# A minibinder at the surface of a DUF4174 domain

The target was a DUF4174 domain-containing protein from Phaeodactylibacter luteus, or possibly one domain of it.

Target sequence: MQRKHCHTKATSMKYLLLSACSFLCGVAVWAQPLRAHLWESRPLILAANRADAPTLQGQLAILTQHQGEVTARDLVVYQIFPEYGLSPSGQELTPQQHAGLLKAYGPFSADQLTVVLIGKDGTVKLRQEGLVAHEALWGLIDGMPMRKIEMQREKKRHGAPGQYSGKSEQF

Its site combined helices and loops, with exposed tryptophans and aliphatic side chains set among charged groups. The binder was a three-helix miniprotein of 65 residues.

Starting binder sequence: DVSEEDYEELKRLMKKAQKAAGDGDNKKAYKYFKKYYKKLKKAGLISKEEYKAAMKYFKRVLGLD

Here is the predicted structure of the unmutated complex.
């Protein structure tokens, strides 16, 4: 049983979030299925074996309960199953889109929820088996360079009413 | 703090990277990602080590290594 002695590879895996992709599938993972989200959104991929999986439903409930924080961070949720997937709008992905996401971010666990967070720069920021607490998700996102810029700019806008934001005085 | 000019340049660079990748021009996409991360580093938002790791990652993902 030499599995434990092979753990010495841990030193390479602690480099930046960008090195989290240890499987090295040889695929240009960000280029195809999620390219439209670059700069605009942070895709959160929820992969499960079935749509009614309790952990998937639990994760979705957490996001629904915190929808304001989800929206503030431009999170958009994809659900991926072995044979189909759902876009953030709830529409079924095309077969090409579904296959592209499986190729880019799979294979996924046969029996656990997999959570993949992708930044506005198209890089994987988190890949975790099992539920992610919303506090952990917010903490990770709020540490990202682009999120820091967004919060800075949002503070400037709310500190100054804007040219004709007559509505902005109704906070 | 990031100036409005720096913010718009970061946006422009990412949008050019997005278009280049969509056109299949991976060398051009890499060039724009590199400029993007250089600007983040210059602004103090990422370290030199984070910059190097990002460039290594994009080279691999874009098939340029």
């Amino acid at each position: 049983m030499q599995r434990k002695h092979c753990h010495t590879k841990a030193t390479s895996m602690k480099y930046l979030l960008l090195s989290a992709c240890s499987f090295l599938c040889g695929v240009a993972v960000w280029a195809q299925p999620l390219r439209a989200h670059l700069w605009e959104s942070r895709p959160l991929i929820l992969a499960a074996n079935r749509a009614d999986a309790p952990t998937l439903q639990g994760q979705l409930a957490i996001l629904t309960q915190h929808q304001g924080e989800v929206t503030a961070r431009d999170l958009v949720v994809y659900q991926i199953f072995p044979e189909y997937g759902l876009s953030p709008s709830g529409q079924e992905l095309t077969p090409q889109q579904h296959a592209g996401l499986l190729k880019a971010y799979g294979p996924f666990s046969a029996d656990q929820l997999t959570v993949v967070l992708i930044g506005k720069d198209g890089t994987v920021k988190l890949r975790q088996e099992g539920l992610v607490a919303h506090e952990a998700l917010w903490g990770l996102i709020d540490g990202m360079p682009m999120r820091k810029i967004e919060m800075q700019r949002e503070k400037k806008r709310h500190g100054a009413p804007g040219q004709y934001s007559g509505k902005s005085e109704q906070f | 703090d990031v100036s409005e000019e720096d913010y718009e340049e970061l946006k422009r660079l990412m949008k050019k990277a997005q278009k280049a990748a969509g056109d299949g021009d991976n060398k051009k996409a890499y060039k724009y990602f590199k400029k993007y991360y250089k600007k983040l580093k210059k602004a103090g938002l990422i370290s030199k080590e984070e910059y190097k790791a990002a460039m290594k990652y994009f080279k691999r993902v874009l098939g340029l290594d």

All structures and changes in binding described here came from prediction, not experiment. Each variant was made from the best design so far and compared with it, and mutations always refer to the binder.

## Polar contacts along helix 1

E4R, early in helix 1, was expected to hurt greatly. Binder E4 had formed a salt bridge with target R153, and the variant could not be placed reliably on the target. Reversing the charge probably turned an attraction into a repulsion.

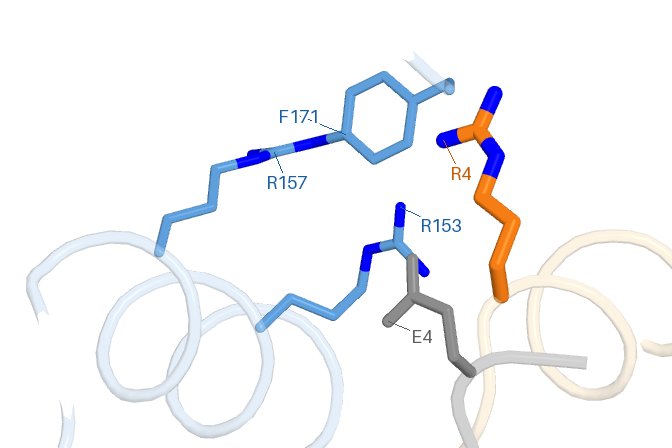
E4R near target R153, R157 and F171, with the old side chain in gray, the new one in orange and target residues in blue. Dashes in these pictures mark polar contacts in a single prediction; the text goes by what most predictions agree on, which may be fewer bonds.

Q18H, further along the helix, left the modelled interaction about as strong as before and was not kept. The glutamine had hydrogen-bonded to the backbone of target R35 and lain against R35 and L38. In a shifted pose, the histidine bonded instead to target W30 and the D121 backbone, while touching W30 and L38. Gains and losses elsewhere may have balanced out.

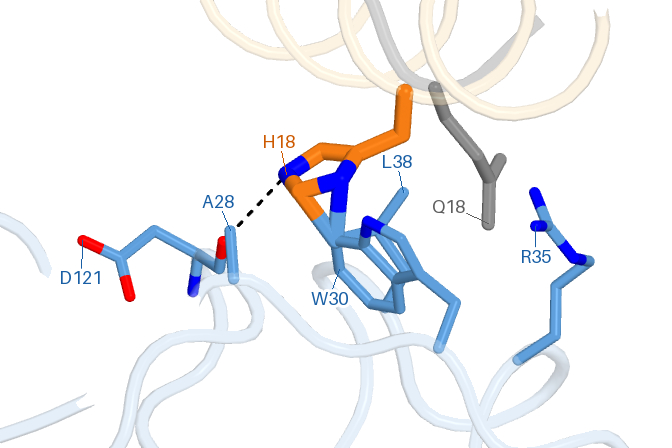
Q18H with target W30, R35, L38 and D121, the old binder laid onto the new pose.

## Helix 3 and the neighboring helices

With A53E in helix 3, the modelled interaction got stronger, and this variant became the best design so far. Neither alanine nor glutamate touched the target steadily, so the contacts did not explain the gain.

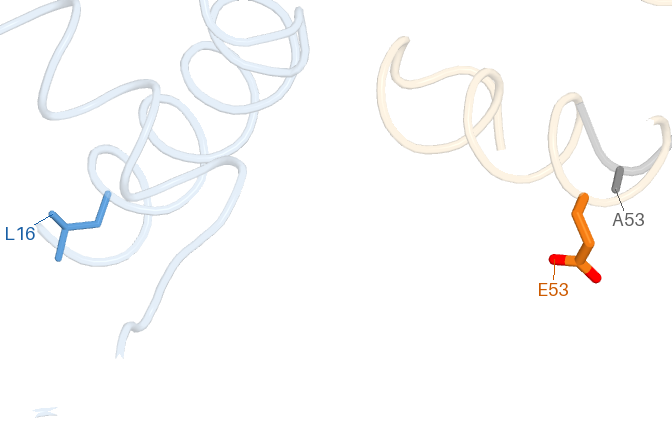
A53E shown with target L16.

K11M, N26E and F58Q, one in each helix, were together expected to hurt badly. Binder M11 still met target W39, and position 26 stayed out of steady contact. Binder F58 had rested against target W30 and T123, whereas glutamine bonded to the D121 backbone. The pose moved, separating binder Y7 and L10 from target W39. Lost aromatic packing was a plausible cause, though no mutation was tested alone.

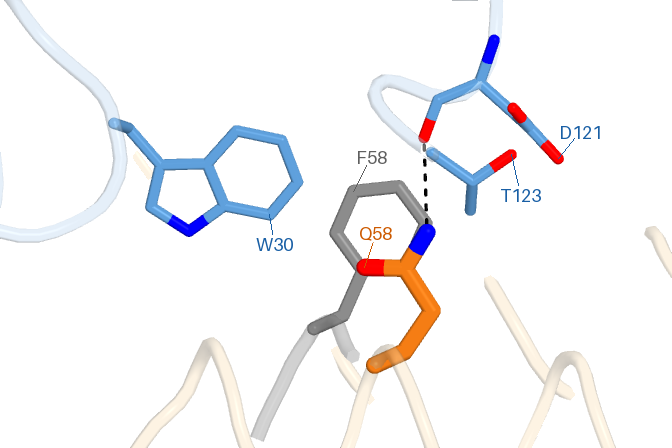
F58Q with target W30, D121 and T123.

## Around target W39 and W30

Y7A in helix 1 made the modelled interaction much weaker. The tyrosine had spanned target W39, M146, I149 and R153, and without it no dependable pose emerged. A methyl group presumably could not fill the space occupied by the ring.

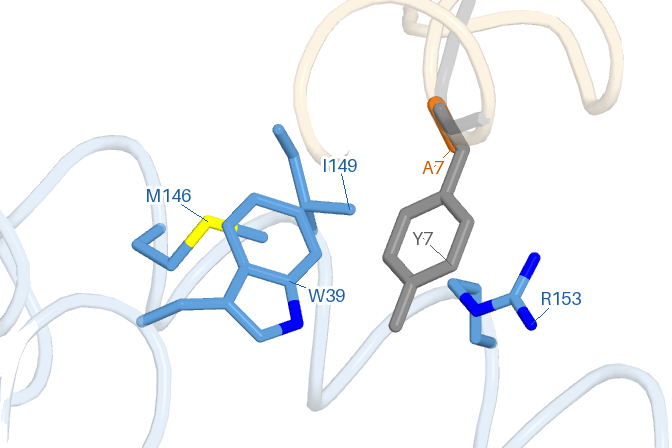
Y7A laid onto the earlier design's pose, with target W39, M146, I149 and R153.

Q18H, now alongside E53, was expected to hurt. The hydrogen bond to the target R35 backbone again gave way to one with the D121 backbone, this time without a bond to W30. As the binder shifted, its Y7 lost target M146 and its K15 lost contact with target W39. These losses apparently outweighed the new contacts.

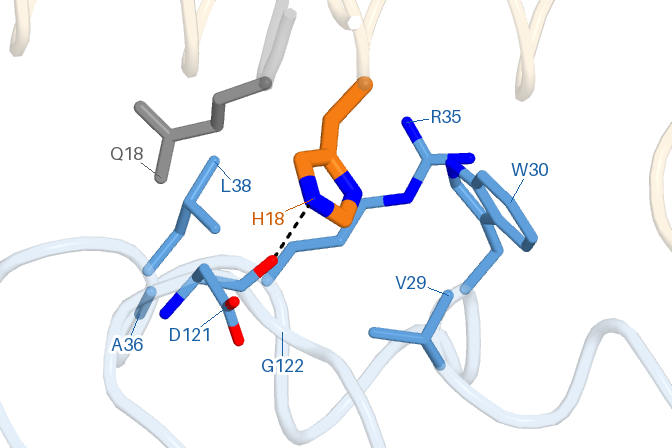
Q18H with target W30, R35, L38 and D121.

For F33H in helix 2, the modelled interaction got far weaker. Phenylalanine had lain against target W30, but histidine made no lasting contact, and binder Q18 also lost its bond to the target R35 backbone. The smaller, more polar ring seemed a poor partner for the tryptophan.

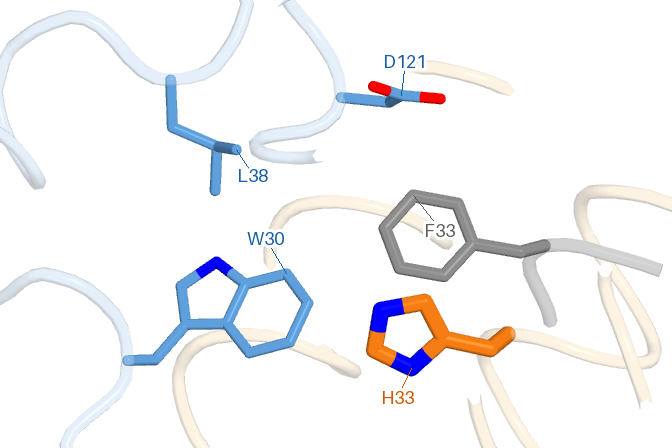
F33H with target W30, L38 and D121.

L13Y, A21L and G22D, all in helix 1, were together expected to help, and all three were carried forward. Binder A21 and G22 had only grazed target R35. Leucine now reached target W30 and R35, while aspartate formed a salt bridge with R35. Position 13 made no steady contact either way, and binder V2 gained a backbone hydrogen bond to target K156. Added nonpolar contact and charge pairing offered a likely explanation, but the credit could not be divided.

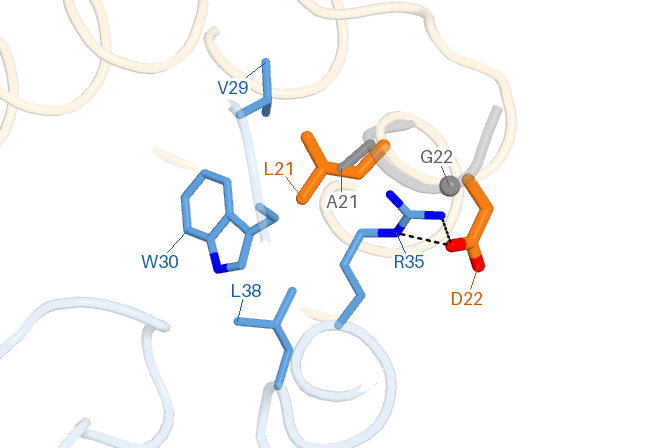
A21L and G22D with target V29, W30, R35 and L38.

## The target face from R35 to R153

Combining Y7V, Q18H and E49A weakened the modelled interaction sharply. The binder had no well-defined placement, so new contacts could not be read. Its E49, in helix 3, had made no steady contact, which cast more suspicion on losing the tyrosine ring and the glutamine's hydrogen bond.

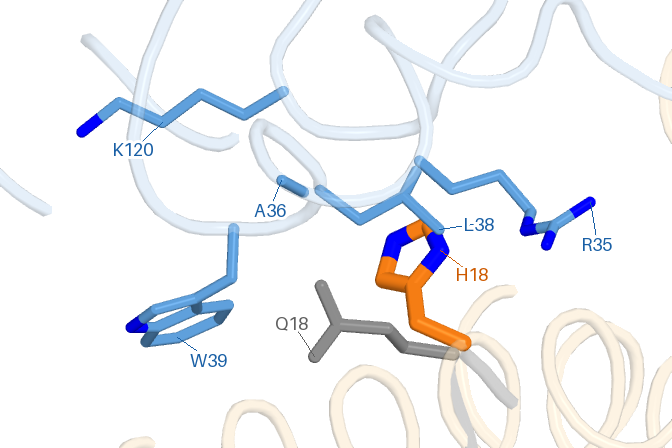
Q18H laid onto the earlier design's pose, with target R35, A36, L38 and W39.

A large loss of binding was also predicted for Y7V, F33K and Y57E. In a displaced pose, valine retained only target R153 of the tyrosine's partners. Binder K33 still touched target W30, but E57 lost the tyrosine's contact with target T123. Removing three aromatic rings probably stripped away too much packing, although their separate effects were unknown.

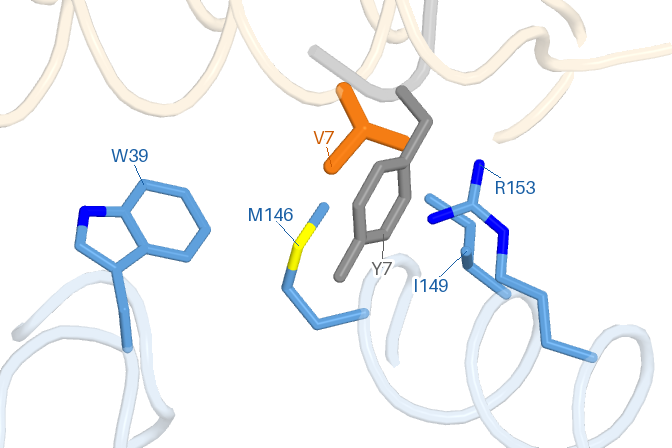
Y7V with target W39, M146, I149 and R153.

Q18H alone, in the design carrying L21 and D22, was expected to hurt severely. Histidine once more traded the target R35 backbone for that of D121. The accompanying shift pulled binder L21 off target W30 and R35 and broke the salt bridge from binder K15 to target E40. A rearrangement tolerated in the starting design seemed costlier once it disrupted the leucine's contacts.

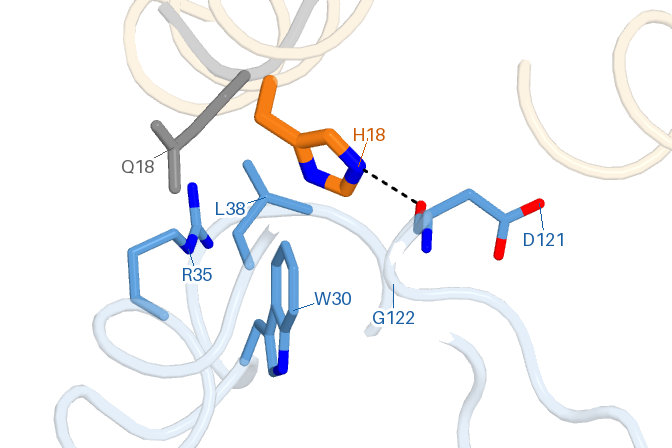
Q18H with target W30, R35, L38 and D121, the old binder laid onto the new pose.

The modelled interaction became much weaker with Y7H. No trustworthy pose replaced the one in which tyrosine had bridged target W39, M146, I149 and R153. Aromaticity alone seemed insufficient, and this largely nonpolar patch probably needed the larger ring.

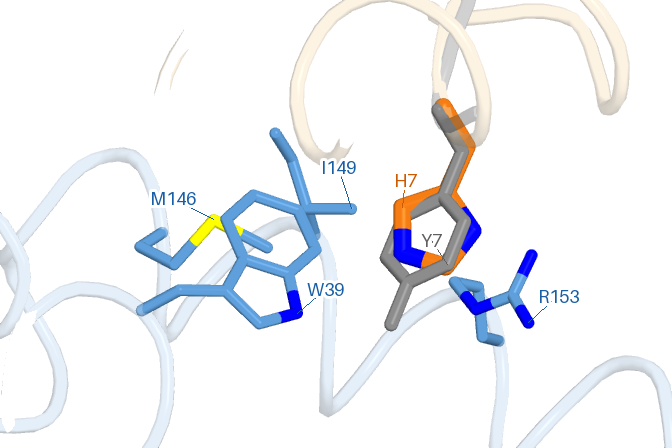
Y7H laid onto the earlier design's pose, with target W39, M146, I149 and R153.

## Around target D121 and P145

L10S, Y36Q and F58L were jointly expected to do considerable harm. Binder L10 had touched target W39, binder F58 had met target W30 and T123, and binder Y36 had only brushed the surface. The variant's position was uncertain. Smaller or more polar side chains in all three helices may have loosened the interface or the binder's own fold.

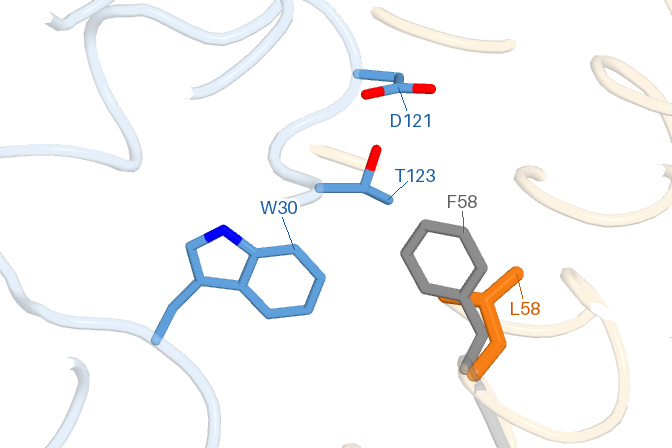
F58L laid onto the earlier design's pose, with target W30, D121 and T123.

With S3T, Q18H and K39L, the modelled interaction got far weaker. Binder positions 3 and 39 lacked steady contacts before and after. Histidine again bonded to the target D121 backbone, and the shifted binder lost contact between its L21 and target R35, as well as its salt bridge to target E40. This resembled Q18H alone, suggesting that histidine could account for much of the damage.

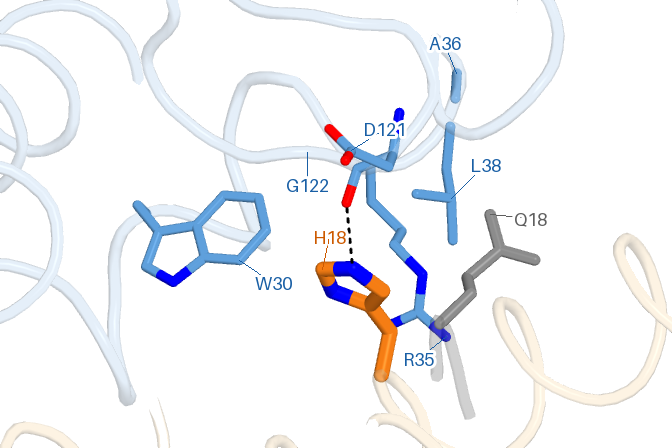
Q18H with target W30, R35, L38 and D121.

Y7V, Q18H and D23Q, all in helix 1, were expected to hurt heavily. No credible pose was found. Binder D23 had not engaged the target steadily, so the likelier causes were the lost ring beside target W39 and the lost glutamine beside target R35.

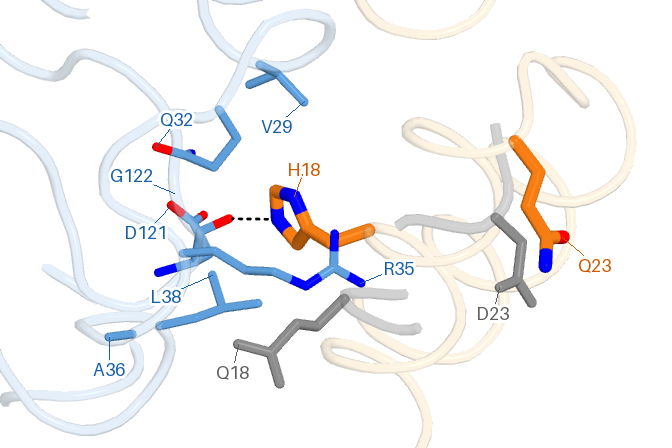
Q18H and D23Q with target Q32, R35, L38 and D121.

L40N in helix 2 left the modelled interaction much weaker. Leucine had sat against target P145, whereas asparagine only skimmed P145 and I149. A polar amide was probably a poor match for these hydrocarbon surfaces, whose side chains offered it no hydrogen bonds.

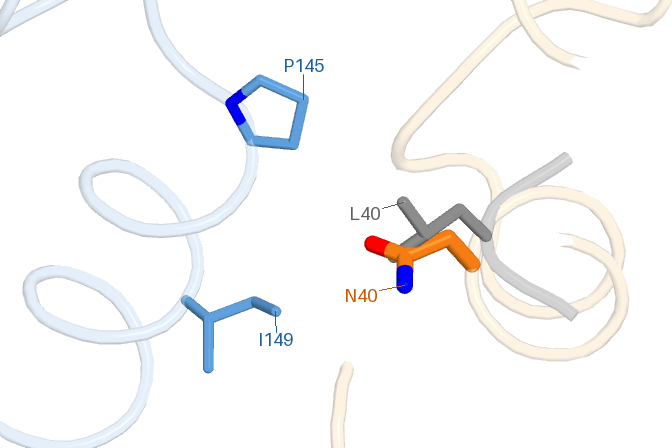
L40N with target P145 and I149.

S3T, Y7V and Q18H together were expected to hurt substantially. The binder again lacked a reliable placement. Its S3, in the opening loop, had made no steady contact, so the result most likely reflected the lost tyrosine packing and glutamine hydrogen bond.

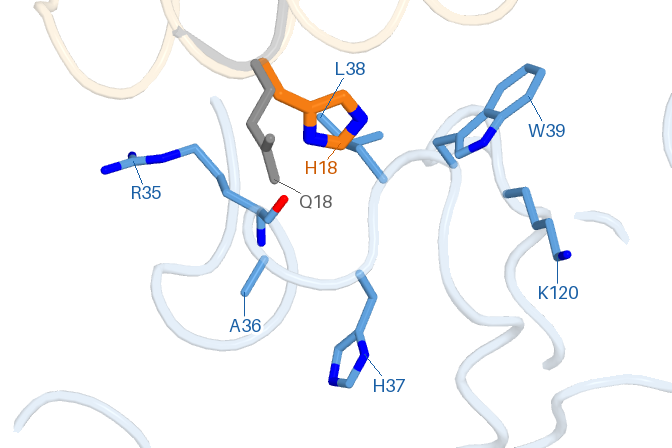
Q18H laid onto the earlier design's pose, with target R35, A36, L38 and W39.

## What the target wanted from a binder

The best design overall carried L13Y, A21L, G22D and A53E. It had a confidently predicted interface and was expected to bind far more strongly than the starting design.

Final binder sequence: DVSEEDYEELKRYMKKAQKALDDGDNKKAYKYFKKYYKKLKKAGLISKEEYKEAMKYFKRVLGLD

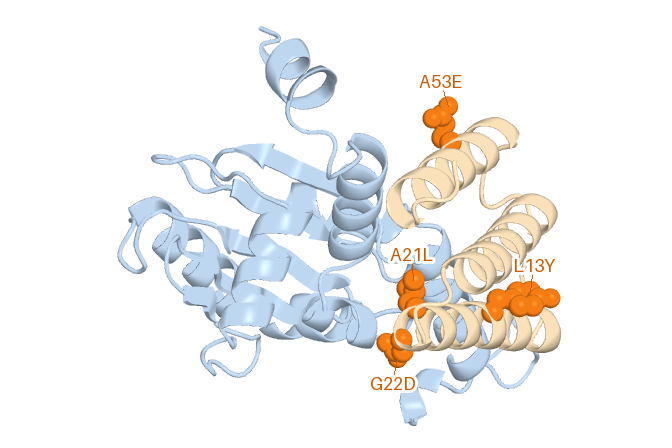
The final complex, with the target in pale blue, the binder in pale orange and side chains that differ from the start as orange spheres.

The predictions favored large, mostly nonpolar side chains over the target's tryptophans and the P145–I149 patch. Single mutations supported binder Y7 against target W39, M146, I149 and R153, binder F33 against target W30, and binder L40 against target P145. Binder L10, L21, Y57 and F58 extended this packing, but were changed only in combinations.

Among polar contacts, the predictions favored an acid at binder position 4, facing target R153, and glutamine at 18, bonding to the target R35 backbone. Binder D22, paired with target R35, belonged to a favorable group of mutations, while binder E53 was expected to help without steady contact. The changes to avoid were a positive charge at binder position 4, smaller or more polar side chains at 7, 33 and 40, and histidine at 18, especially with L21 and D22 in place.